# Substitutions in a minibinder against a RelE/ParE family toxin

The target is a bacterial RelE/ParE family toxin from a type II toxin-antitoxin system: MKVLWHGEARAEANAATAFYNEKQPGLAQRFLDDLEEALRRIRRHPQAYRQMDGEIRKCRVAHFPYGVIYRVRPDFIEVIAVMHLRRSPGYWEQRA

The starting design is a 75-residue minibinder: QSPNYILFFNPKTGSASMIPDESLPEREALRQARRFFRAAVREARRHGLSRRAIRRIRRRARKILRRIREEYAEQ

Predicted complex (target, then binder):
């Protein structure tokens, strides 16, 4: 099942990557590796993670305070946000 | 307007990675990944990075290309 991204979700992932790139060498690479692993877990078990609202679910990015906010569509996984976990949930609802 | 995929390149260390846009056919996703990593190698050479740094970029490229093939095969 393919993974498709909202443009704003990609922008959030890019912003997090840039943030970690400024914090210390190698940290951005680790963030991207763990984000890729979270996406692989979602592909293998799309329905395994906690349902939030409607059919919207969250999968945590390991070792980082971020979550992948997604929905399972009939033919693809829709990434709605890459959310810092200290933000209030729901700011992405208009994307859904 | 927004990038179709997530790209990262640090010219100081030669670290490079990407998450491809799966809205593309596999052939196009592979082509874009190859283009990105070829450009990263070119930039690393222009910045005078070591042979070891360039080998790391190429190793990452092979990992990403393998990931793309695996993920499309699971669809």
């Amino acid at each position: 099942m393919k993974v498709l991204w909202h443009g704003e979700a990609r922008a959030e992932a890019n912003a997090a990557t840039a943030f970690y790139n400024e914090k210390q060498p190698g940290l951005a690479q680790r963030f991207l590796d763990d984000l890729e692993e979270a996406l692989r877990r979602i592909r293998r078990h799309p329905q395994a993670y906690r349902q939030m609202d409607g059919e919207i679910r969250k999968c945590r990015v390991a070792h980082f305070p971020y979550g992948v906010i997604y929905r399972v569509r009939p033919d693809f996984i829709e990434v709605i946000a890459v959310m810092h976990l200290r933000r209030s949930p729901g700011y992405w609802e208009q994307r859904a | 307007q927004s990038p179709n995929y997530i790209l990262f390149f640090n010219p100081k260390t030669g670290s490079a990675s990407m998450i491809p846009d799966e809205s593309l056919p596999e052939r196009e996703a592979l082509r874009q990944a190859r283009r990105f990593f070829r450009a990263a190698v070119r930039e690393a050479r222009r910045h005078g990075l070591s042979r070891r740094a360039i080998r790391r970029i190429r190793r990452r490229a092979r990992k990403i290309l393998r990931r793309i093939r695996e993920e499309y095969a699971e669809q």

The site on the target includes a strand from K2 to W5, a helical stretch from R10 to N21, and a loop carrying P25 and G26. A further helical stretch presents hydrophobic L32, L35 and L39, acidic D33 and E36, and basic R40, R43 and R44.

All structures and binding effects described here are computed, and none has been measured. Each mutant is made from the best design so far and compared with it.

## P20D and D21E

Would you label the P20D/D21E mutant a gain, a loss or neutral for predicted binding? A large loss.

In the starting design, binder D21 forms a salt bridge with target R10, while its loop neighbor P20 has no lasting contact. The mutant cannot be placed reliably on the target. Removing proline may loosen the loop, or the longer glutamate may fit poorly, but the effects cannot be separated. The starting design stays.

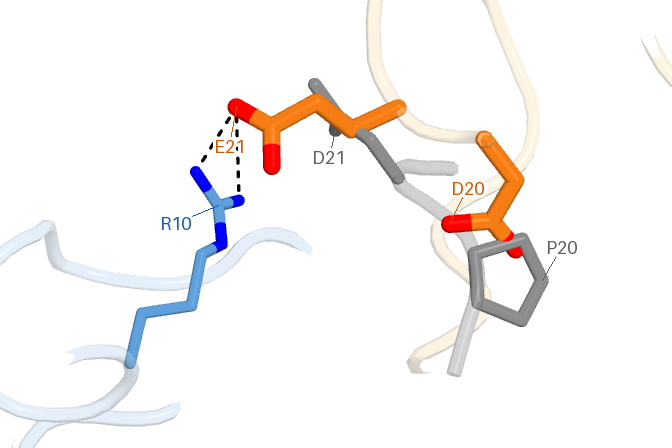
Binder substitutions P20D and D21E near target R10, with old side chains in gray, new ones in orange and target residues in blue. The close-ups each come from a single predicted structure, whose polar contacts are dashed; the description keeps to bonds found in a majority of the models.

## I19L and S23M

For modelled binding, is the I19L/S23M mutant an upgrade or a downgrade? Neither; it is a sideways move.

Binder I19, on the second strand, rests against target L32, L35, E36 and L39, and leucine keeps only L32 and E36. In a binder loop, S23 grazes target L4, whereas methionine lies against K2, V3 and L4. Elsewhere, backbone hydrogen bonds to target N14 and N21 appear, while the salt bridge from binder R60 to target D33 is among the contacts lost. Gains and losses may cancel, and neither substitution is kept.

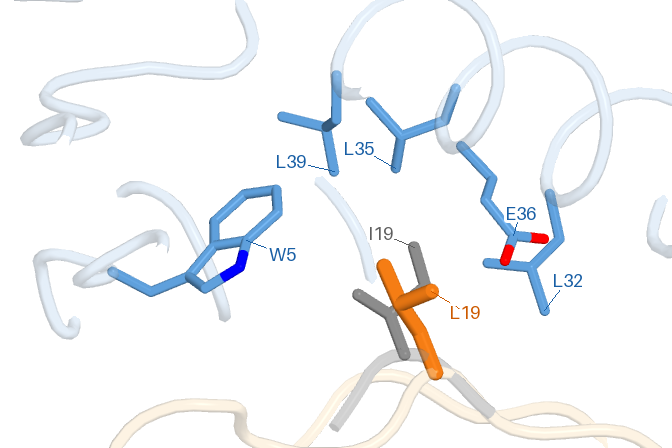
Binder I19L beside target W5, L32, L35, E36 and L39.

## I6E

Is I6E predicted to be harmful or helpful to the complex? Very harmful.

Binder I6, on the first strand, sits against target W5, A13 and N14. With glutamate there, no dependable binding arrangement emerges. The likely cost is burying a charge against a largely nonpolar surface, and I6 stays.

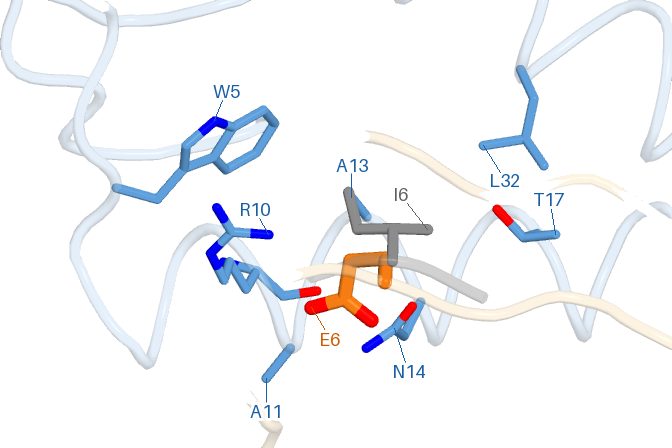
Binder I6E laid onto the earlier design's pose, with nearby target residues including W5, A13 and N14.

## I19T

Does I19T make the binder hold the target better in the model? No, predicted binding is far worse.

Binder I19 covers the target's leucine patch of L32, L35 and L39, but the mutant's position is uncertain. Threonine branches as isoleucine does, yet it is smaller and polar, so it probably covers these leucines poorly. It is not kept.

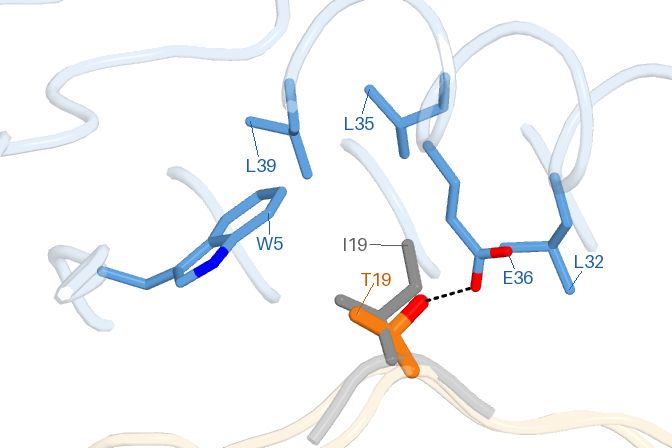
Binder I19T with target W5, L32, L35, E36 and L39.

## Y5V

What is your verdict on Y5V: a help, a hindrance or neither for predicted binding? A help.

Binder Y5, in the loop before the first strand, only brushes target R10 and N14, and valine only brushes R10. The new contacts come from neighboring binder N4, which settles against target L4 and W5 and hydrogen-bonds to the W5 backbone. A smaller residue that favors an extended backbone may let this segment lie closer. Y5V is carried forward.

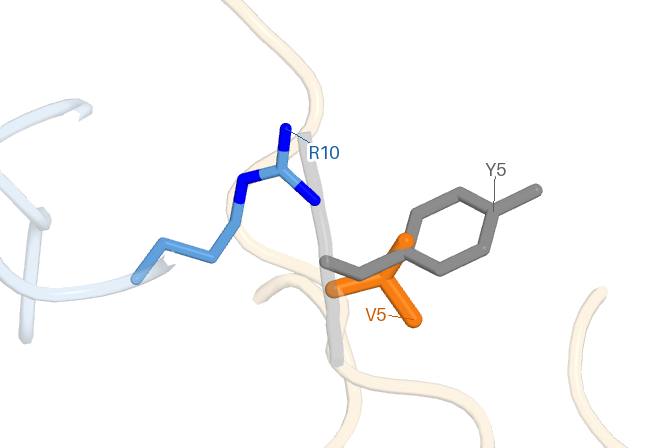
Binder Y5V beside target R10.

## E71Y

Does the E71Y mutant count as a gain, a loss or neutral for computed binding? A gain.

On the binder's second helix, E71 forms salt bridges with target R40 and R43 and leans against R43. Tyrosine gives up the charge pairing but stays against R43. An aromatic ring offers arginine a broad surface, which may be worth more than exposed salt bridges. E71Y joins Y5V in the best design so far.

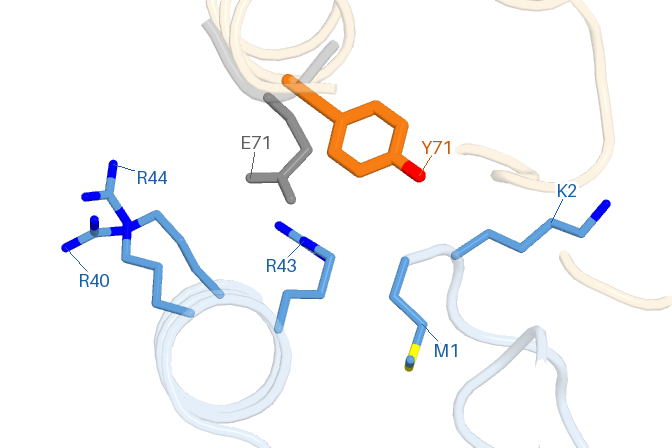
Binder E71Y with target M1, K2, R40, R43 and R44.

## A16Q

Is the A16Q mutant an upgrade or a downgrade in predicted binding? A steep downgrade.

Binder A16, on the second strand, has only marginal contact with target Q29, and the glutamine mutant has no trustworthy placement. So slight a contact does not explain the loss, though a longer side chain might crowd its surroundings. A16 stays.

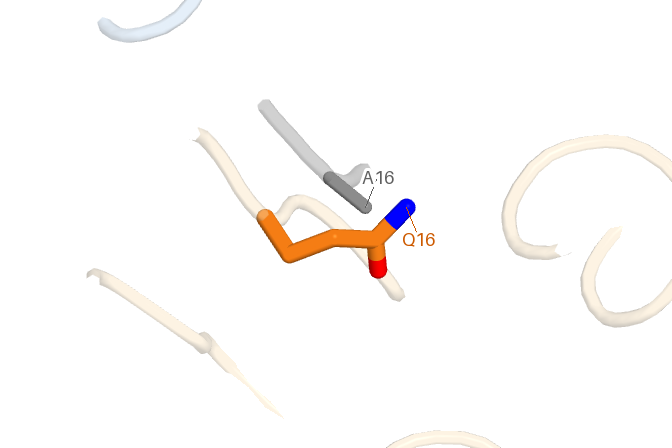
Binder A16Q, with no target residue near enough to be drawn.

## R60W

Should R60W be expected to harm or help the complex? To harm it, by a wide margin.

Binder R60 reaches from the second helix to lie against target Q29 and form a salt bridge with D33. With tryptophan, the model settles on no convincing complex. A rigid, neutral ring cannot replace that charge pairing and may be too bulky here. R60 is retained.

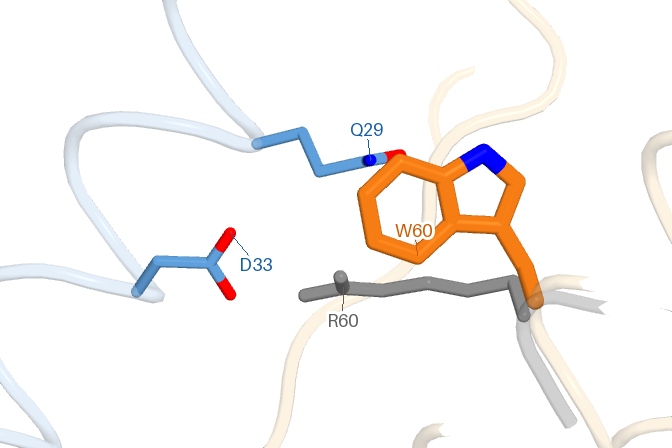
Binder R60W laid onto the earlier design's pose, beside target Q29 and D33.

## I19T and Y71F

Do I19T and Y71F together improve predicted binding? No, it falls sharply.

Binder I19 meets the target's leucine patch and binder Y71 meets target R43, but the double mutant cannot be positioned with confidence. I19T alone causes a large predicted loss in the starting design, so it could account for this one. The effect of removing the tyrosine hydroxyl remains unknown, and neither substitution is kept.

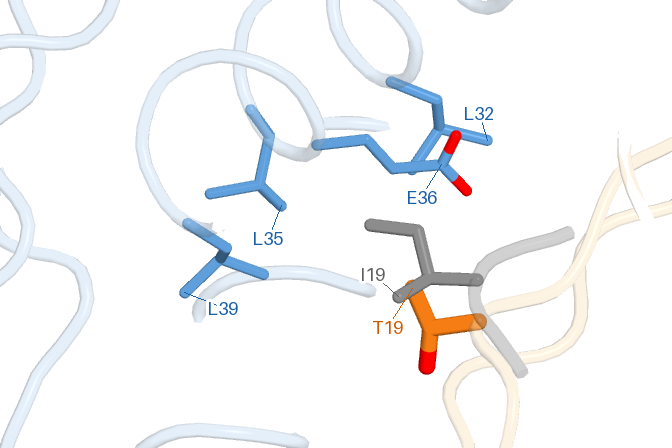
Binder I19T facing target L32, L35, E36 and L39.

## N10L

How would you judge N10L for modelled binding: a help, a hindrance or neither? A major hindrance.

Binder N10, on the first strand, touches target N21 and hydrogen-bonds to it. Leucine is similar in size, but its side chain cannot make that bond, and the mutant finds no reliable fit. This suggests that the position needs a polar group. N10 stays.

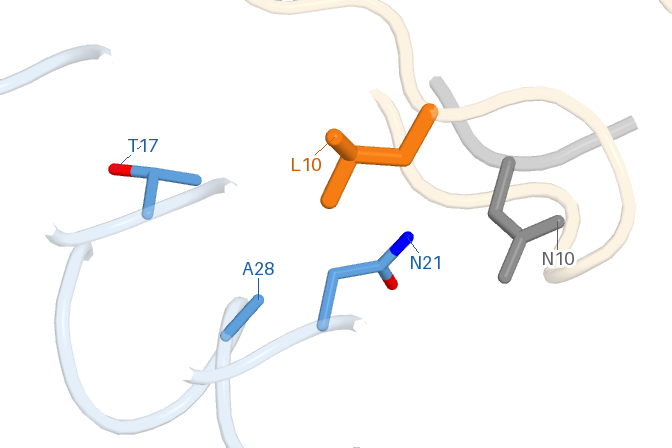
Binder N10L near target T17, N21 and A28.

## E74Y

Would you call the E74Y mutant a gain, a loss or neutral for predicted binding? A loss.

Binder E74, late in the second helix, forms a salt bridge with target R44, whereas tyrosine makes no persistent contact. An acid probably suits this spot because the nearby target surface is rich in arginine. The swap that helps at binder position 71 does not transfer here, and E74 stays.

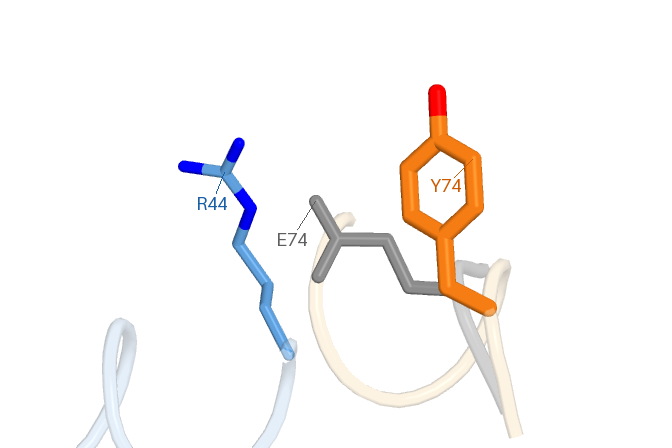
Binder E74Y beside target R44.

## S15E and E22Y

For computed binding, is the S15E/E22Y mutant an upgrade or a downgrade? A large upgrade.

On the second strand, binder S15 hydrogen-bonds to target Q29. Glutamate instead lies along target P25 and Q29 and bonds to the G26 backbone. In the binder's loop, E22 touches target K2, V3 and R43, with a hydrogen bond to the V3 backbone and a salt bridge to R43. Tyrosine rests against target V3 and E36 and hydrogen-bonds to E36.

Elsewhere, binder S2 and A16 gain backbone hydrogen bonds to target R10 and Q29 respectively, and binder F8 reaches Q29. This mutant alone cannot show which substitution matters. Both are carried forward.

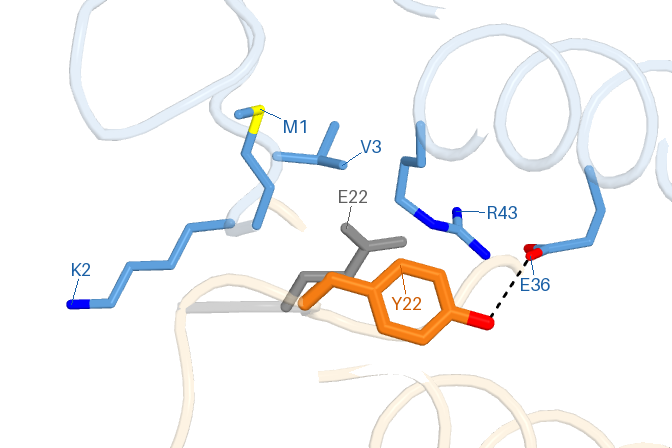
Binder E22Y with target M1, K2, V3, E36 and R43.

## E15S

Is E15S harmful or helpful to the modelled complex? Neither; it is roughly neutral.

Restoring the binder's serine trades the contacts with target P25 and G26 for a hydrogen bond to Q29, while binder F8 and A16 lose their links to Q29. Since predicted binding holds, E22Y appears to supply most of the preceding gain. Its ring may suit target V3 while its hydroxyl gives acidic E36 a partner. The best design so far keeps E15.

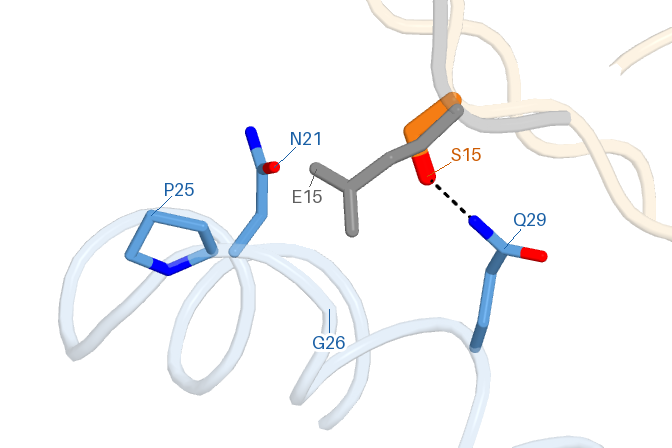
Binder E15S near target N21, P25, G26 and Q29.

## A16R

Does A16R strengthen predicted binding? No, it weakens it.

Binder A16 has a backbone hydrogen bond to target Q29, but arginine only skims that residue. Binder E15 also loses touch with target P25, although binder N10 gains contact with target N21. As with glutamine, a long side chain may disturb how this strand sits. A16 stays.

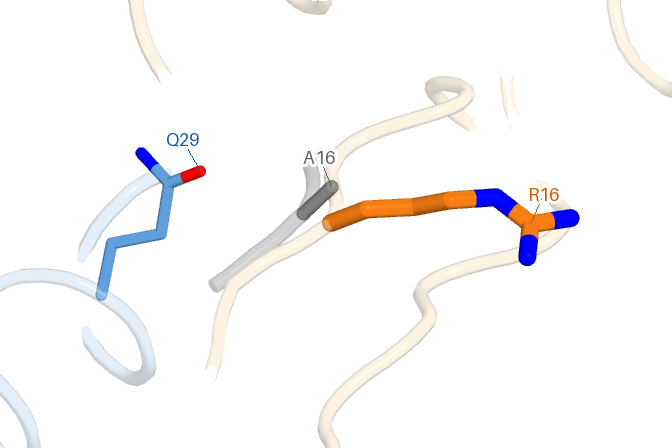
Binder A16R beside target Q29.

## Q1M

What is your call on Q1M: a help, a hindrance or neither for expected binding? Neither, really.

Binder Q1 hydrogen-bonds to target R10, which methionine hardly reaches. A bond at the tip of a chain is often exposed and mobile, which may be why losing it matters little. Q1M is not adopted.

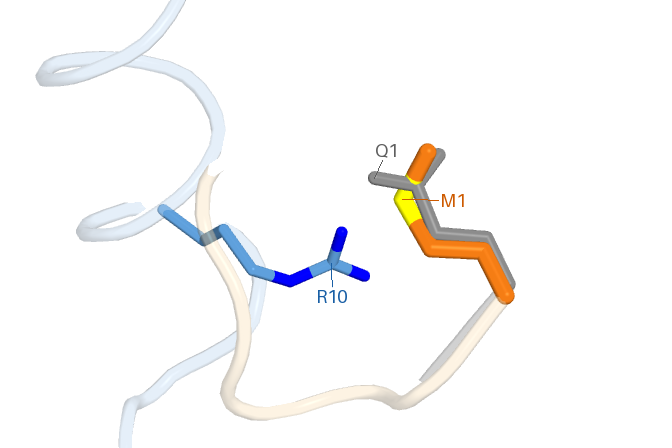
Binder Q1M beside target R10.

## I19M

Is the I19M mutant best labelled a gain, a loss or neutral for predicted binding? A large loss.

Binder I19 contacts target L32, L35 and L39. Methionine keeps L35 and L39 and reaches target W5 and E36, but leaves L32. The binder's first strand gains contacts, while binder N4 loses its contact with target L4 and its bond to the W5 backbone, and binder V5 loses its backbone bond to target R10. The longer, unbranched side chain may shift the binder, so hydrophobicity alone seems insufficient. I19 stays.

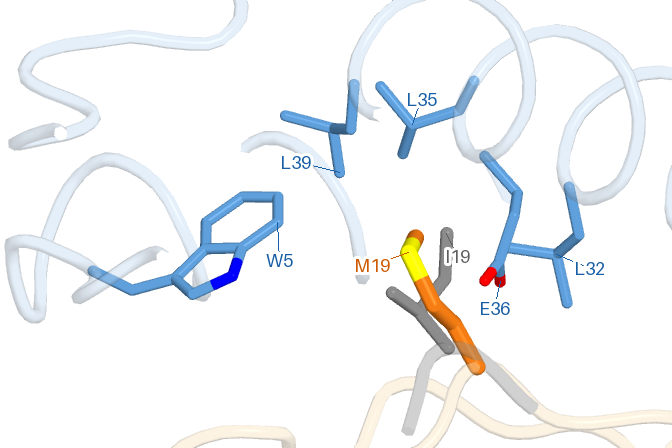
Binder I19M among target W5, L32, L35, E36 and L39.

## P20R

In predicted binding, is the P20R mutant a step up or a step down? A long step down.

Binder P20 only grazes target E36 from its loop, while arginine brings a positive charge close to target R43. Binder Y22 and S23 gain contacts, but binder F8 and E15 lose theirs with target Q29, as does binder R67 with target E36. Charge repulsion and the loss of proline's rigidity are both plausible causes. P20 is retained.

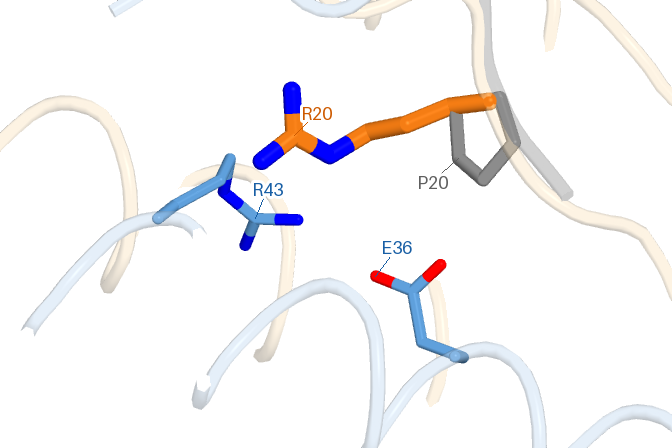
Binder P20R near target E36 and R43.

## The final design and what the target wants

The best design overall carries Y5V, S15E, E22Y and E71Y, and is predicted to bind far better than the start, with a confidently modelled interface: QSPNVILFFNPKTGEASMIPDYSLPEREALRQARRFFRAAVREARRHGLSRRAIRRIRRRARKILRRIREYYAEQ

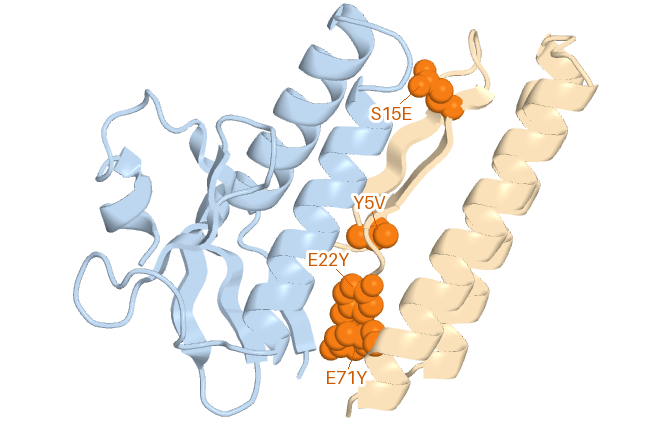
The whole final complex, with the target in pale blue, the binder in pale orange and the side chains that differ from the start as orange spheres.

The predictions favor a hydrophobic center on the binder's strands: I6 against target W5, F8 against target T17, A28 and L32, and I19 on the leucine patch. Isoleucine suits position 19, and leucine is tolerated there, at least alongside S23M.

Around this center, they favor valine over tyrosine at binder position 5, a hydrogen-bonding asparagine at 10 and a small alanine at 16. Tyrosine is preferred to glutamate at binder position 22, facing target V3 and E36, and at 71, facing target R43. Complementary charges suit the rest of the second helix, where binder R60, K63 and R67 pair with target D33, and binder E74 pairs with target R40 in the final model. Binder positions 1 and 15 accept the alternatives tried.

In the binder, the predictions argue against an acid at position 6, threonine or methionine at 19, leucine at 10, long side chains at 16, and aromatic rings in place of the charges at 60 and 74. They also favor leaving P20 intact and keeping positive charge at that position away from target R43.